Target, holo-(acyl-carrier protein) synthase from Bacilli: MLTAKEMERFNSLKGRRQIEYLAGRWSAKEAFSKAMGTGIGKLGFQDLEVLNNERGAPYFSQAPFSGKIWLSISHTDQFVTASVILEENHES

Starting binder, an antibody Fv: VH: EVQLVQSGAEVKKPGSSVKVSCKASGYTAPFYLASWVRQAPGQGLEWMGEIFVKFEPVYYAQKFQGRVTITADESTSTAYMELSSLRSEDTAVYYCARSRQLDFGIFAYWGQGTLVTVSS VL: NFMLTQPHSVSESPGKTVTISCTRSSGSIGSNSVQWYQQRPGSAPTTVIYRNSERPSGVPDRFSGSIDSSSNSASLTISGLKTEDEADYYCQSADYDKMIAVFGGGTKLTVL

The site on the target combines helical residues F10, R16, I19, L22, A23, W26 and S27, strand residues F79 and V80, and loop residues M1, K14, G15 and Q78. Numbering runs sequentially along each chain, not by an antibody scheme, and binder residues are marked VH or VL.

Every structure and outcome here is a computational prediction, and none has been checked by experiment. Each mutant is made from and compared with the baseline, the best design so far. The first baseline is the starting Fv, which cannot be placed on the target with confidence.

## Mutant 1: VH 101

The swap VH Q101->A, in CDR-H3, is computed to be roughly neutral. It trims a polar amide side chain to a methyl group, but neither version has a reliable placement, so there are no contacts to compare. The starting design remains the baseline.

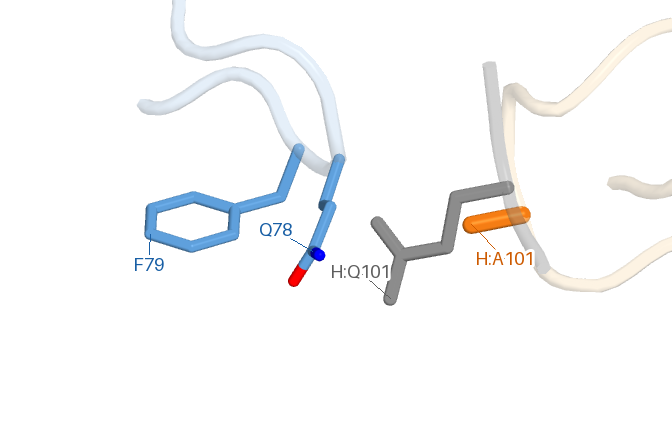
VH Q101->A near target Q78 and F79, with the old side chain in gray, the new one in orange and target residues in blue. Dashes in these pictures mark polar contacts in a single prediction; a bond that most other predictions lack is treated as absent in the text.

## Mutant 2: VL 98

For VL K98->E, in CDR-L3, the predicted effect is positive. The Fv now settles into a defined position, although the new glutamate makes no lasting contact with the target. Replacing a positive charge with a negative one may suit a site that includes target K14 and R16, but the contacts themselves do not explain the gain. The swap is carried forward.

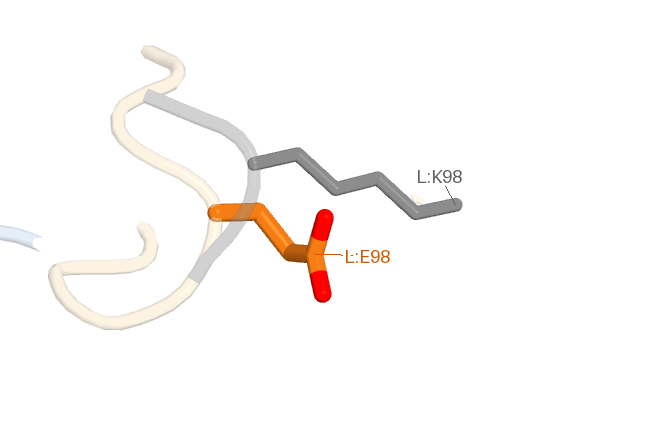
VL K98->E, with no target residue near enough to draw.

## Mutant 3: VH 55, 102 and 104

Combining VH F55->W in CDR-H2 with VH L102->W and F104->I in CDR-H3 gives a mutant that is inferior by the score. In the baseline, VH F55 rests against target M1, L22 and W26. VH L102 lies between target I19 and A23 on the helix and target Q78, F79 and V80, while VH F104 also meets target I19.

The mutant loses its reliable placement. All the new side chains are still hydrophobic, so the trouble is probably shape, perhaps the bulk of the tryptophans, though no one swap can be blamed. The baseline stands.

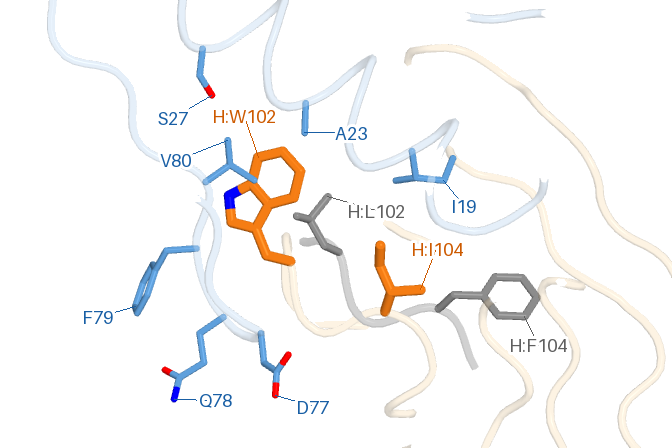
VH L102->W and F104->I among target I19, A23, Q78, F79 and V80.

## Mutant 4: VH 54

VH K54->I, in CDR-H2, is computed to be strongly unfavorable. The lysine lies against target W26, and with isoleucine the complex is no longer well defined. Lysine can lay its long, flexible chain along an indole ring, with its charge near the ring face or out in water. The shorter, branched isoleucine plausibly cannot reproduce that arrangement, despite being more hydrophobic. VH K54 stays.

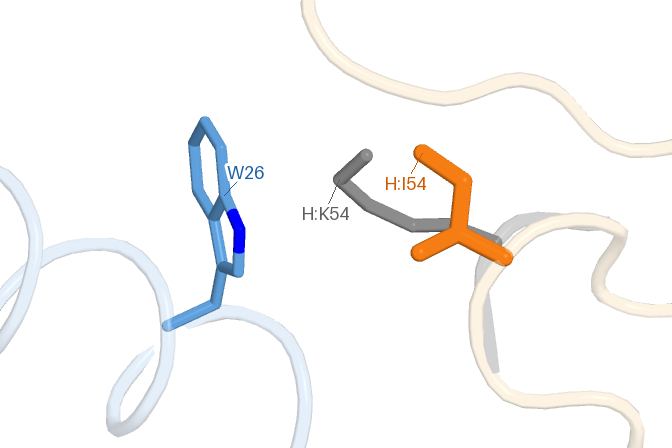
VH K54->I beside target W26, overlaid on the baseline's pose.

## Mutant 5: VL 30

With VL G30->A, in CDR-L1, the predicted effect is negligible. Neither residue holds a contact with the target, and the loop appears to accept the added methyl group without profiting from it. The baseline keeps glycine.

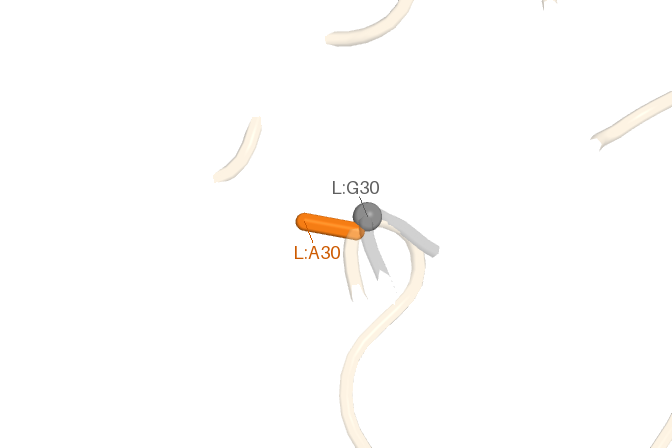
VL G30->A, with no target residue in drawing range.

## Mutant 6: VH 33, VL 54 and 99

The swaps VH L33->F in CDR-H1, VL E54->N in CDR-L2 and VL M99->L in CDR-L3 are together computed to be favorable. VH L33 only grazes target I19, whereas the larger phenylalanine sits firmly against it. VL L99 keeps the methionine's contacts with target G15 and I19 but gives up target R16. VL 54 engages the target in neither form. Elsewhere, VH F55 now reaches target A23.

Fuller burial of target I19 is a reasonable explanation, although the swaps are not tested separately. All three enter the baseline.

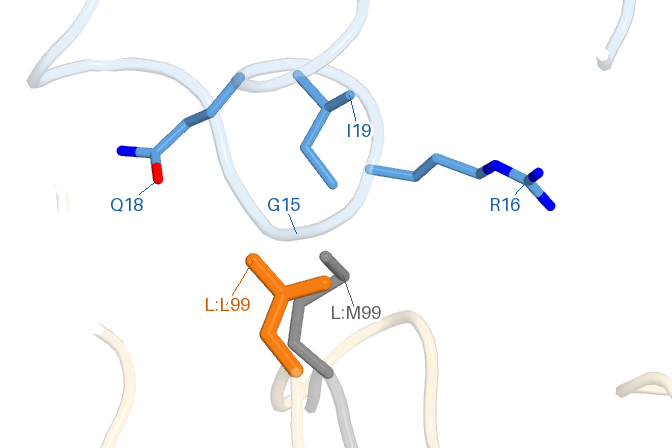
VL M99->L next to target G15, R16, Q18 and I19.

## Mutant 7: VH 33, VL 96 and 99

Two reversions, VH F33->L and VL L99->M, come with VL Y96->N in CDR-L3, and the predicted effect is negative. VH 33 returns to a glancing touch on target I19. VL M99 regains target R16 and VH L102 picks up target V80, evidently without compensating.

VL N96 still lies against target R16 and keeps the main-chain hydrogen bond to it, a bond that needs no particular side chain. Weaker packing around target I19 would fit mutant 6, but losing the tyrosine ring may also matter. Nothing is kept.

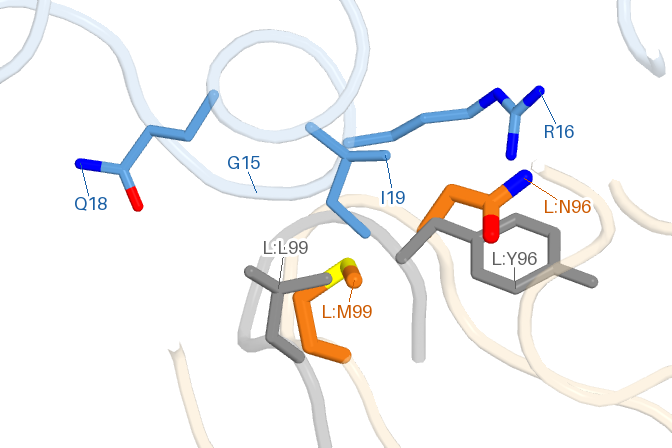
VL L99->M and Y96->N with target G15, R16, Q18 and I19.

## Mutant 8: VL 99

The single swap VL L99->K is far inferior by the score. Leucine covers target G15 and I19, and with lysine the Fv has no dependable position. A likely reason is the cost of pulling a charge out of water onto a nonpolar patch, possibly with repulsion from target K14 and R16. Both uncharged residues tried here, leucine and methionine, can support a defined complex. Leucine is retained.

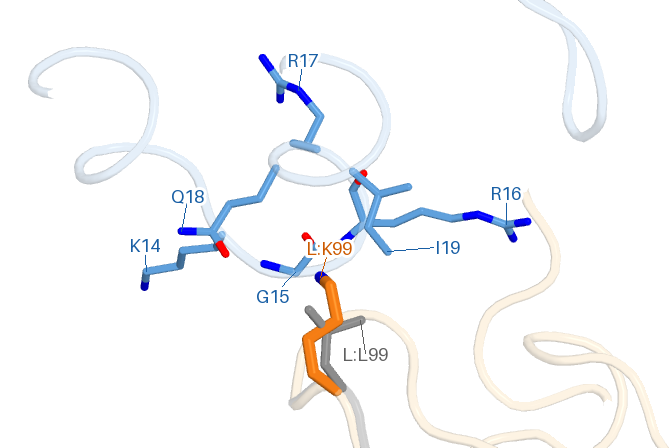
VL L99->K overlaid on the baseline's pose, along target K14 through I19.

## Mutant 9: VH 33, VL 98 and 99

Restoring the starting residues through VH F33->L, VL E98->K and VL L99->M is computed to be unfavorable. VH L33 again just brushes target I19, and VH F55 loses target A23, while VL M99 recovers target R16. VL 98 has no stable partner with either charge.

This mutant still has a defined placement, so VL E98 is not essential for one. Along with mutants 6 and 7, it supports VH F33 and VL L99 as a pair without separating their roles. The baseline is unchanged.

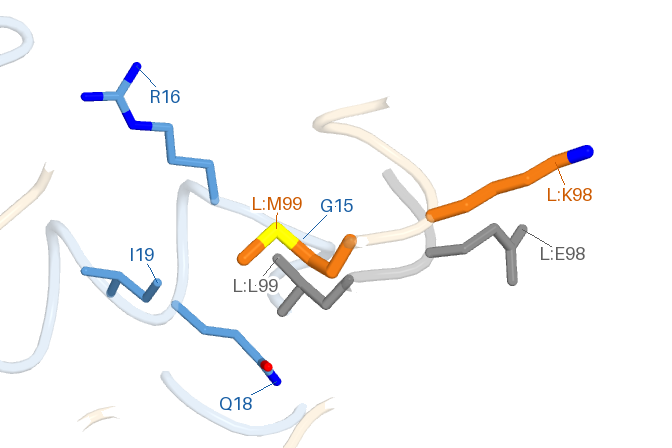
VL L99->M and E98->K, shown with target G15, R16, Q18 and I19.

## Mutant 10: VH 59, 101 and 102

For VH Y59->Q in CDR-H2, with VH Q101->S and L102->W, the predicted effect is strongly negative. In the baseline, VH Y59 hydrogen-bonds to target Q18, VH Q101 skims target Q78 and F79, and VH L102 presses on the same pair. The mutant cannot be placed reliably.

Tryptophan at VH 102 also appears in mutant 3, which suggests that it is too large for this spot. Both cases include other swaps, however, and here the loss of the tyrosine could contribute. All three swaps are dropped.

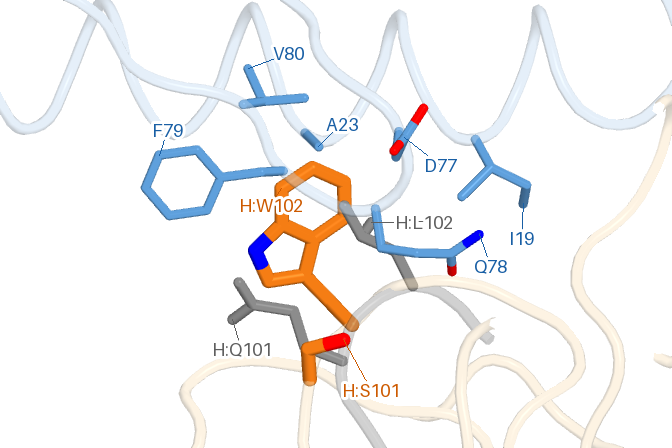
VH L102->W and Q101->S near target I19, A23, Q78, F79 and V80.

## Mutant 11: VH 57

VH P57->M, in CDR-H2, is superior by the score. Proline touches target L22, and methionine keeps that contact while extending to target F10. Its long, flexible thioether side chain suits an aromatic neighbor and probably widens the hydrophobic interface. Farther off, VL E98 forms a salt bridge with target K14, and VH L102 leaves target Q78. The gain belongs to this one swap, though part of it may be indirect, and VH M57 joins the baseline.

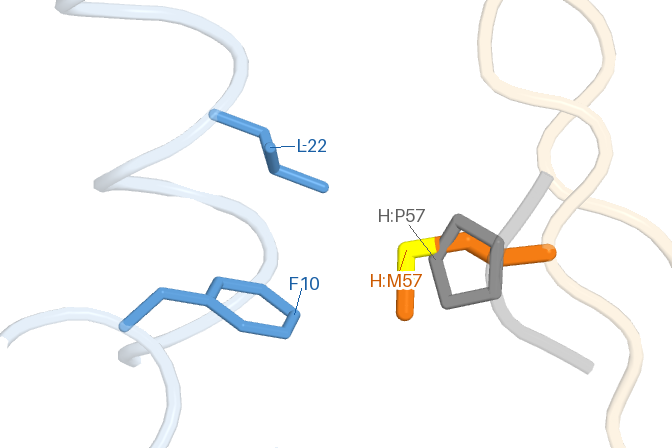
VH P57->M beside target F10 and L22.

## Mutant 12: VL 32

VL N32->H, in CDR-L1, is about level with the baseline by the score. Neither side chain engages the target consistently. The salt bridge between VL E98 and target K14 disappears at no evident cost, which suggests that it contributes little. Asparagine stays.

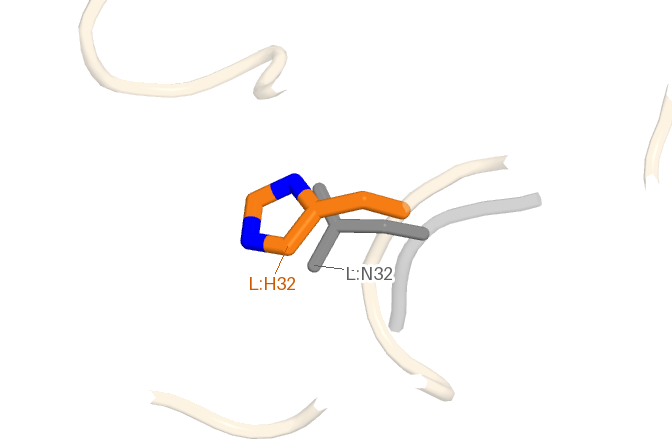
VL N32->H, with no target residue close enough to show.

## Mutant 13: VH 31, 55 and 102

The set VH F31->R, F55->M and L102->P, one swap in each VH CDR, is computed to be highly unfavorable. In the baseline, VH F31 lies on target A23 and W26, VH F55 spans target M1, L22, A23 and W26, and VH L102 meets target F79 and V80.

No trustworthy placement survives. The mutant puts a charge at a nonpolar surface, removes the aromatic rings beside target W26 and constrains the CDR-H3 backbone with proline. Any of these could be responsible, and none is adopted.

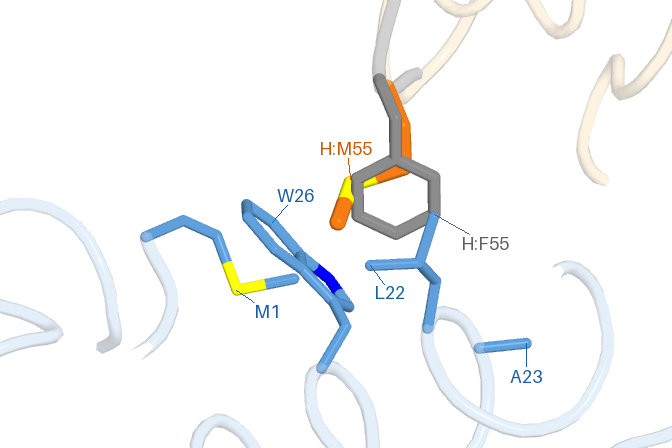
VH F55->M overlaid on the baseline's pose, with target M1, L22, A23 and W26.

## Mutant 14: VH 31 and 52, VL 51

With VH F31->D, VH F52->Y in CDR-H2 and VL R51->N in CDR-L2, the design is markedly inferior by the score. Aspartate gives up the phenylalanine's hold on target A23 and W26. VH Y52 still sits on target I19, while the short VL N51 scarcely reaches target Q78, against which arginine rests.

VH Y59 and L102 both gain contact with target I19, and VH L102 adds a main-chain hydrogen bond to target Q78, but these do not rescue the mutant. Lost packing at VH 31 is a plausible cause, though not an isolated one. The baseline holds.

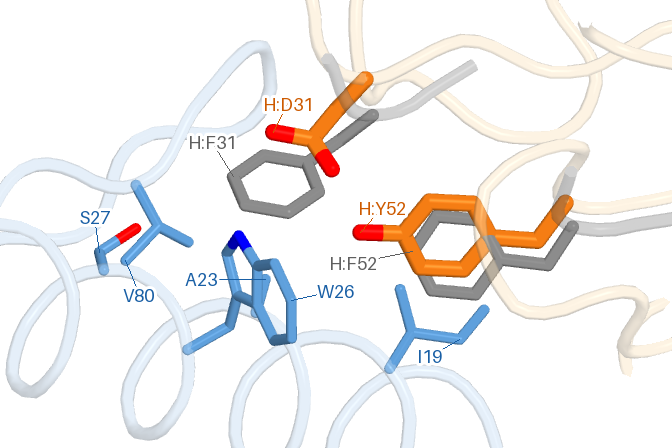
VH F52->Y and F31->D with target I19, A23, W26, S27 and V80.

## Mutant 15: VH 31, 100 and 101

VH F31->K accompanies the CDR-H3 swaps VH R100->T and Q101->Y, and the predicted effect is large and negative. VH K31 keeps target A23 but trades target W26 for V80. VH T100 touches target Q78, as arginine does. VH Q101's hydrogen bond to the backbone of target Q78 gives way to a tyrosine that lies across target A23, Q78, F79 and V80 and hydrogen-bonds to target H75.

The interface shifts elsewhere too. VH M57 gains target I19, VL R51 leaves target Q78 for a salt bridge with target D77, and VL D97 makes a main-chain hydrogen bond to target G15. Meanwhile, VL E98 loses target K14 and VL L99 loses target I19. The new contacts apparently cannot replace the packing on target W26 and I19, and the swaps are discarded.

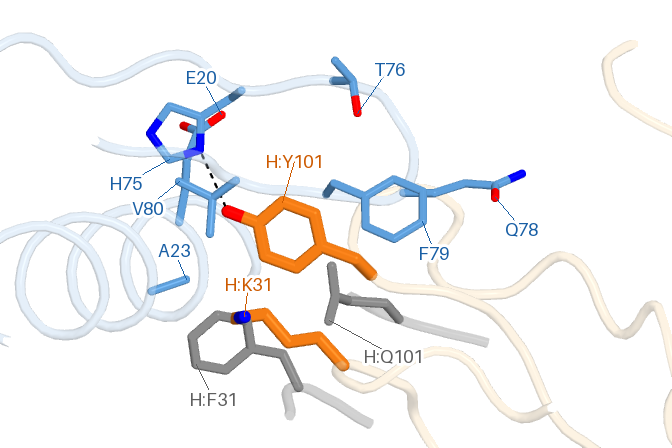
VH Q101->Y and F31->K near target A23, H75, Q78, F79 and V80.

## Mutant 16: VH 58 and 100, VL 33

Together, VH V58->A in CDR-H2, VH R100->K and VL S33->G in CDR-L1 are computed to be favorable. None of the new residues holds a target contact, and VH 100 loses its contact with target Q78. The gains lie elsewhere: VH P30 meets target W26, and VH L102 settles onto target I19 and A23. Smaller side chains may let the loops seat more closely on the helix, but the contacts do not show which swap matters. All three are kept.

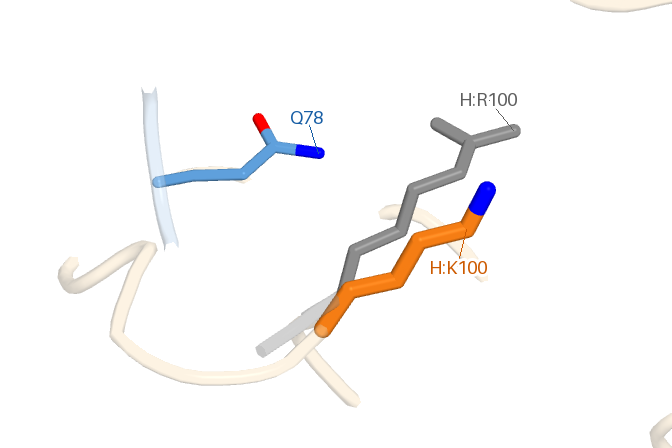
VH R100->K near target Q78.

## The resulting design

Mutant 16 is the best design overall, far superior to the start by the score and with a confidently predicted interface. It carries VH L33->F, P57->M, V58->A and R100->K, together with VL S33->G, E54->N, K98->E and M99->L.

Final sequence: VH: EVQLVQSGAEVKKPGSSVKVSCKASGYTAPFYFASWVRQAPGQGLEWMGEIFVKFEMAYYAQKFQGRVTITADESTSTAYMELSSLRSEDTAVYYCARSKQLDFGIFAYWGQGTLVTVSS VL: NFMLTQPHSVSESPGKTVTISCTRSSGSIGSNGVQWYQQRPGSAPTTVIYRNSNRPSGVPDRFSGSIDSSSNSASLTISGLKTEDEADYYCQSADYDELIAVFGGGTKLTVL

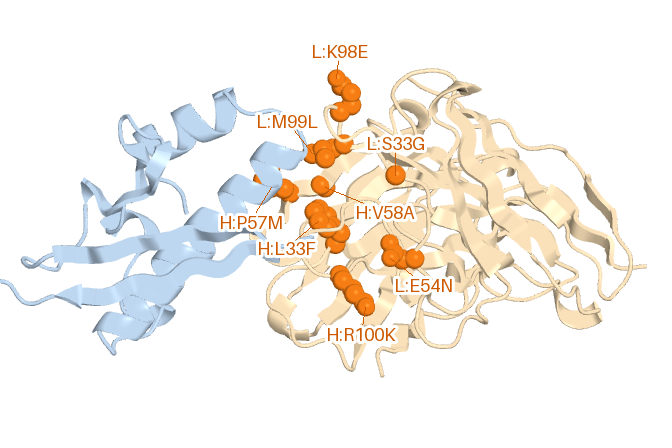
The whole complex, with the target in pale blue, the binder in pale orange and side chains that differ from the start as orange spheres.

## What this target wants

The predictions favor close hydrophobic coverage of the target's helical face. Target I19 is surrounded by phenylalanines at VH 33, 52 and 104 and leucines at VH 102 and VL 99. Target A23 and W26 take the aromatic rings of VH F31 and F55, with VH P30 and the long chain of VH K54 also against the tryptophan. A flexible, nonpolar methionine at VH 57 extends the patch to target F10. Polar contacts sit at the edges, where VL Y96 hydrogen-bonds to target R16 and VL R51 to target Q78.

Single swaps argue most clearly against isoleucine at VH 54 and lysine at VL 99. Combined swaps argue, less directly, against a charge of either sign at VH 31, tryptophan or proline at VH 102, and a return to leucine at VH 33. Positions outside the contact surface can help, as glutamate at VL 98 does, but the predictions do not favor extra hydrogen bonds or salt bridges that come at the expense of packing around target I19 and W26.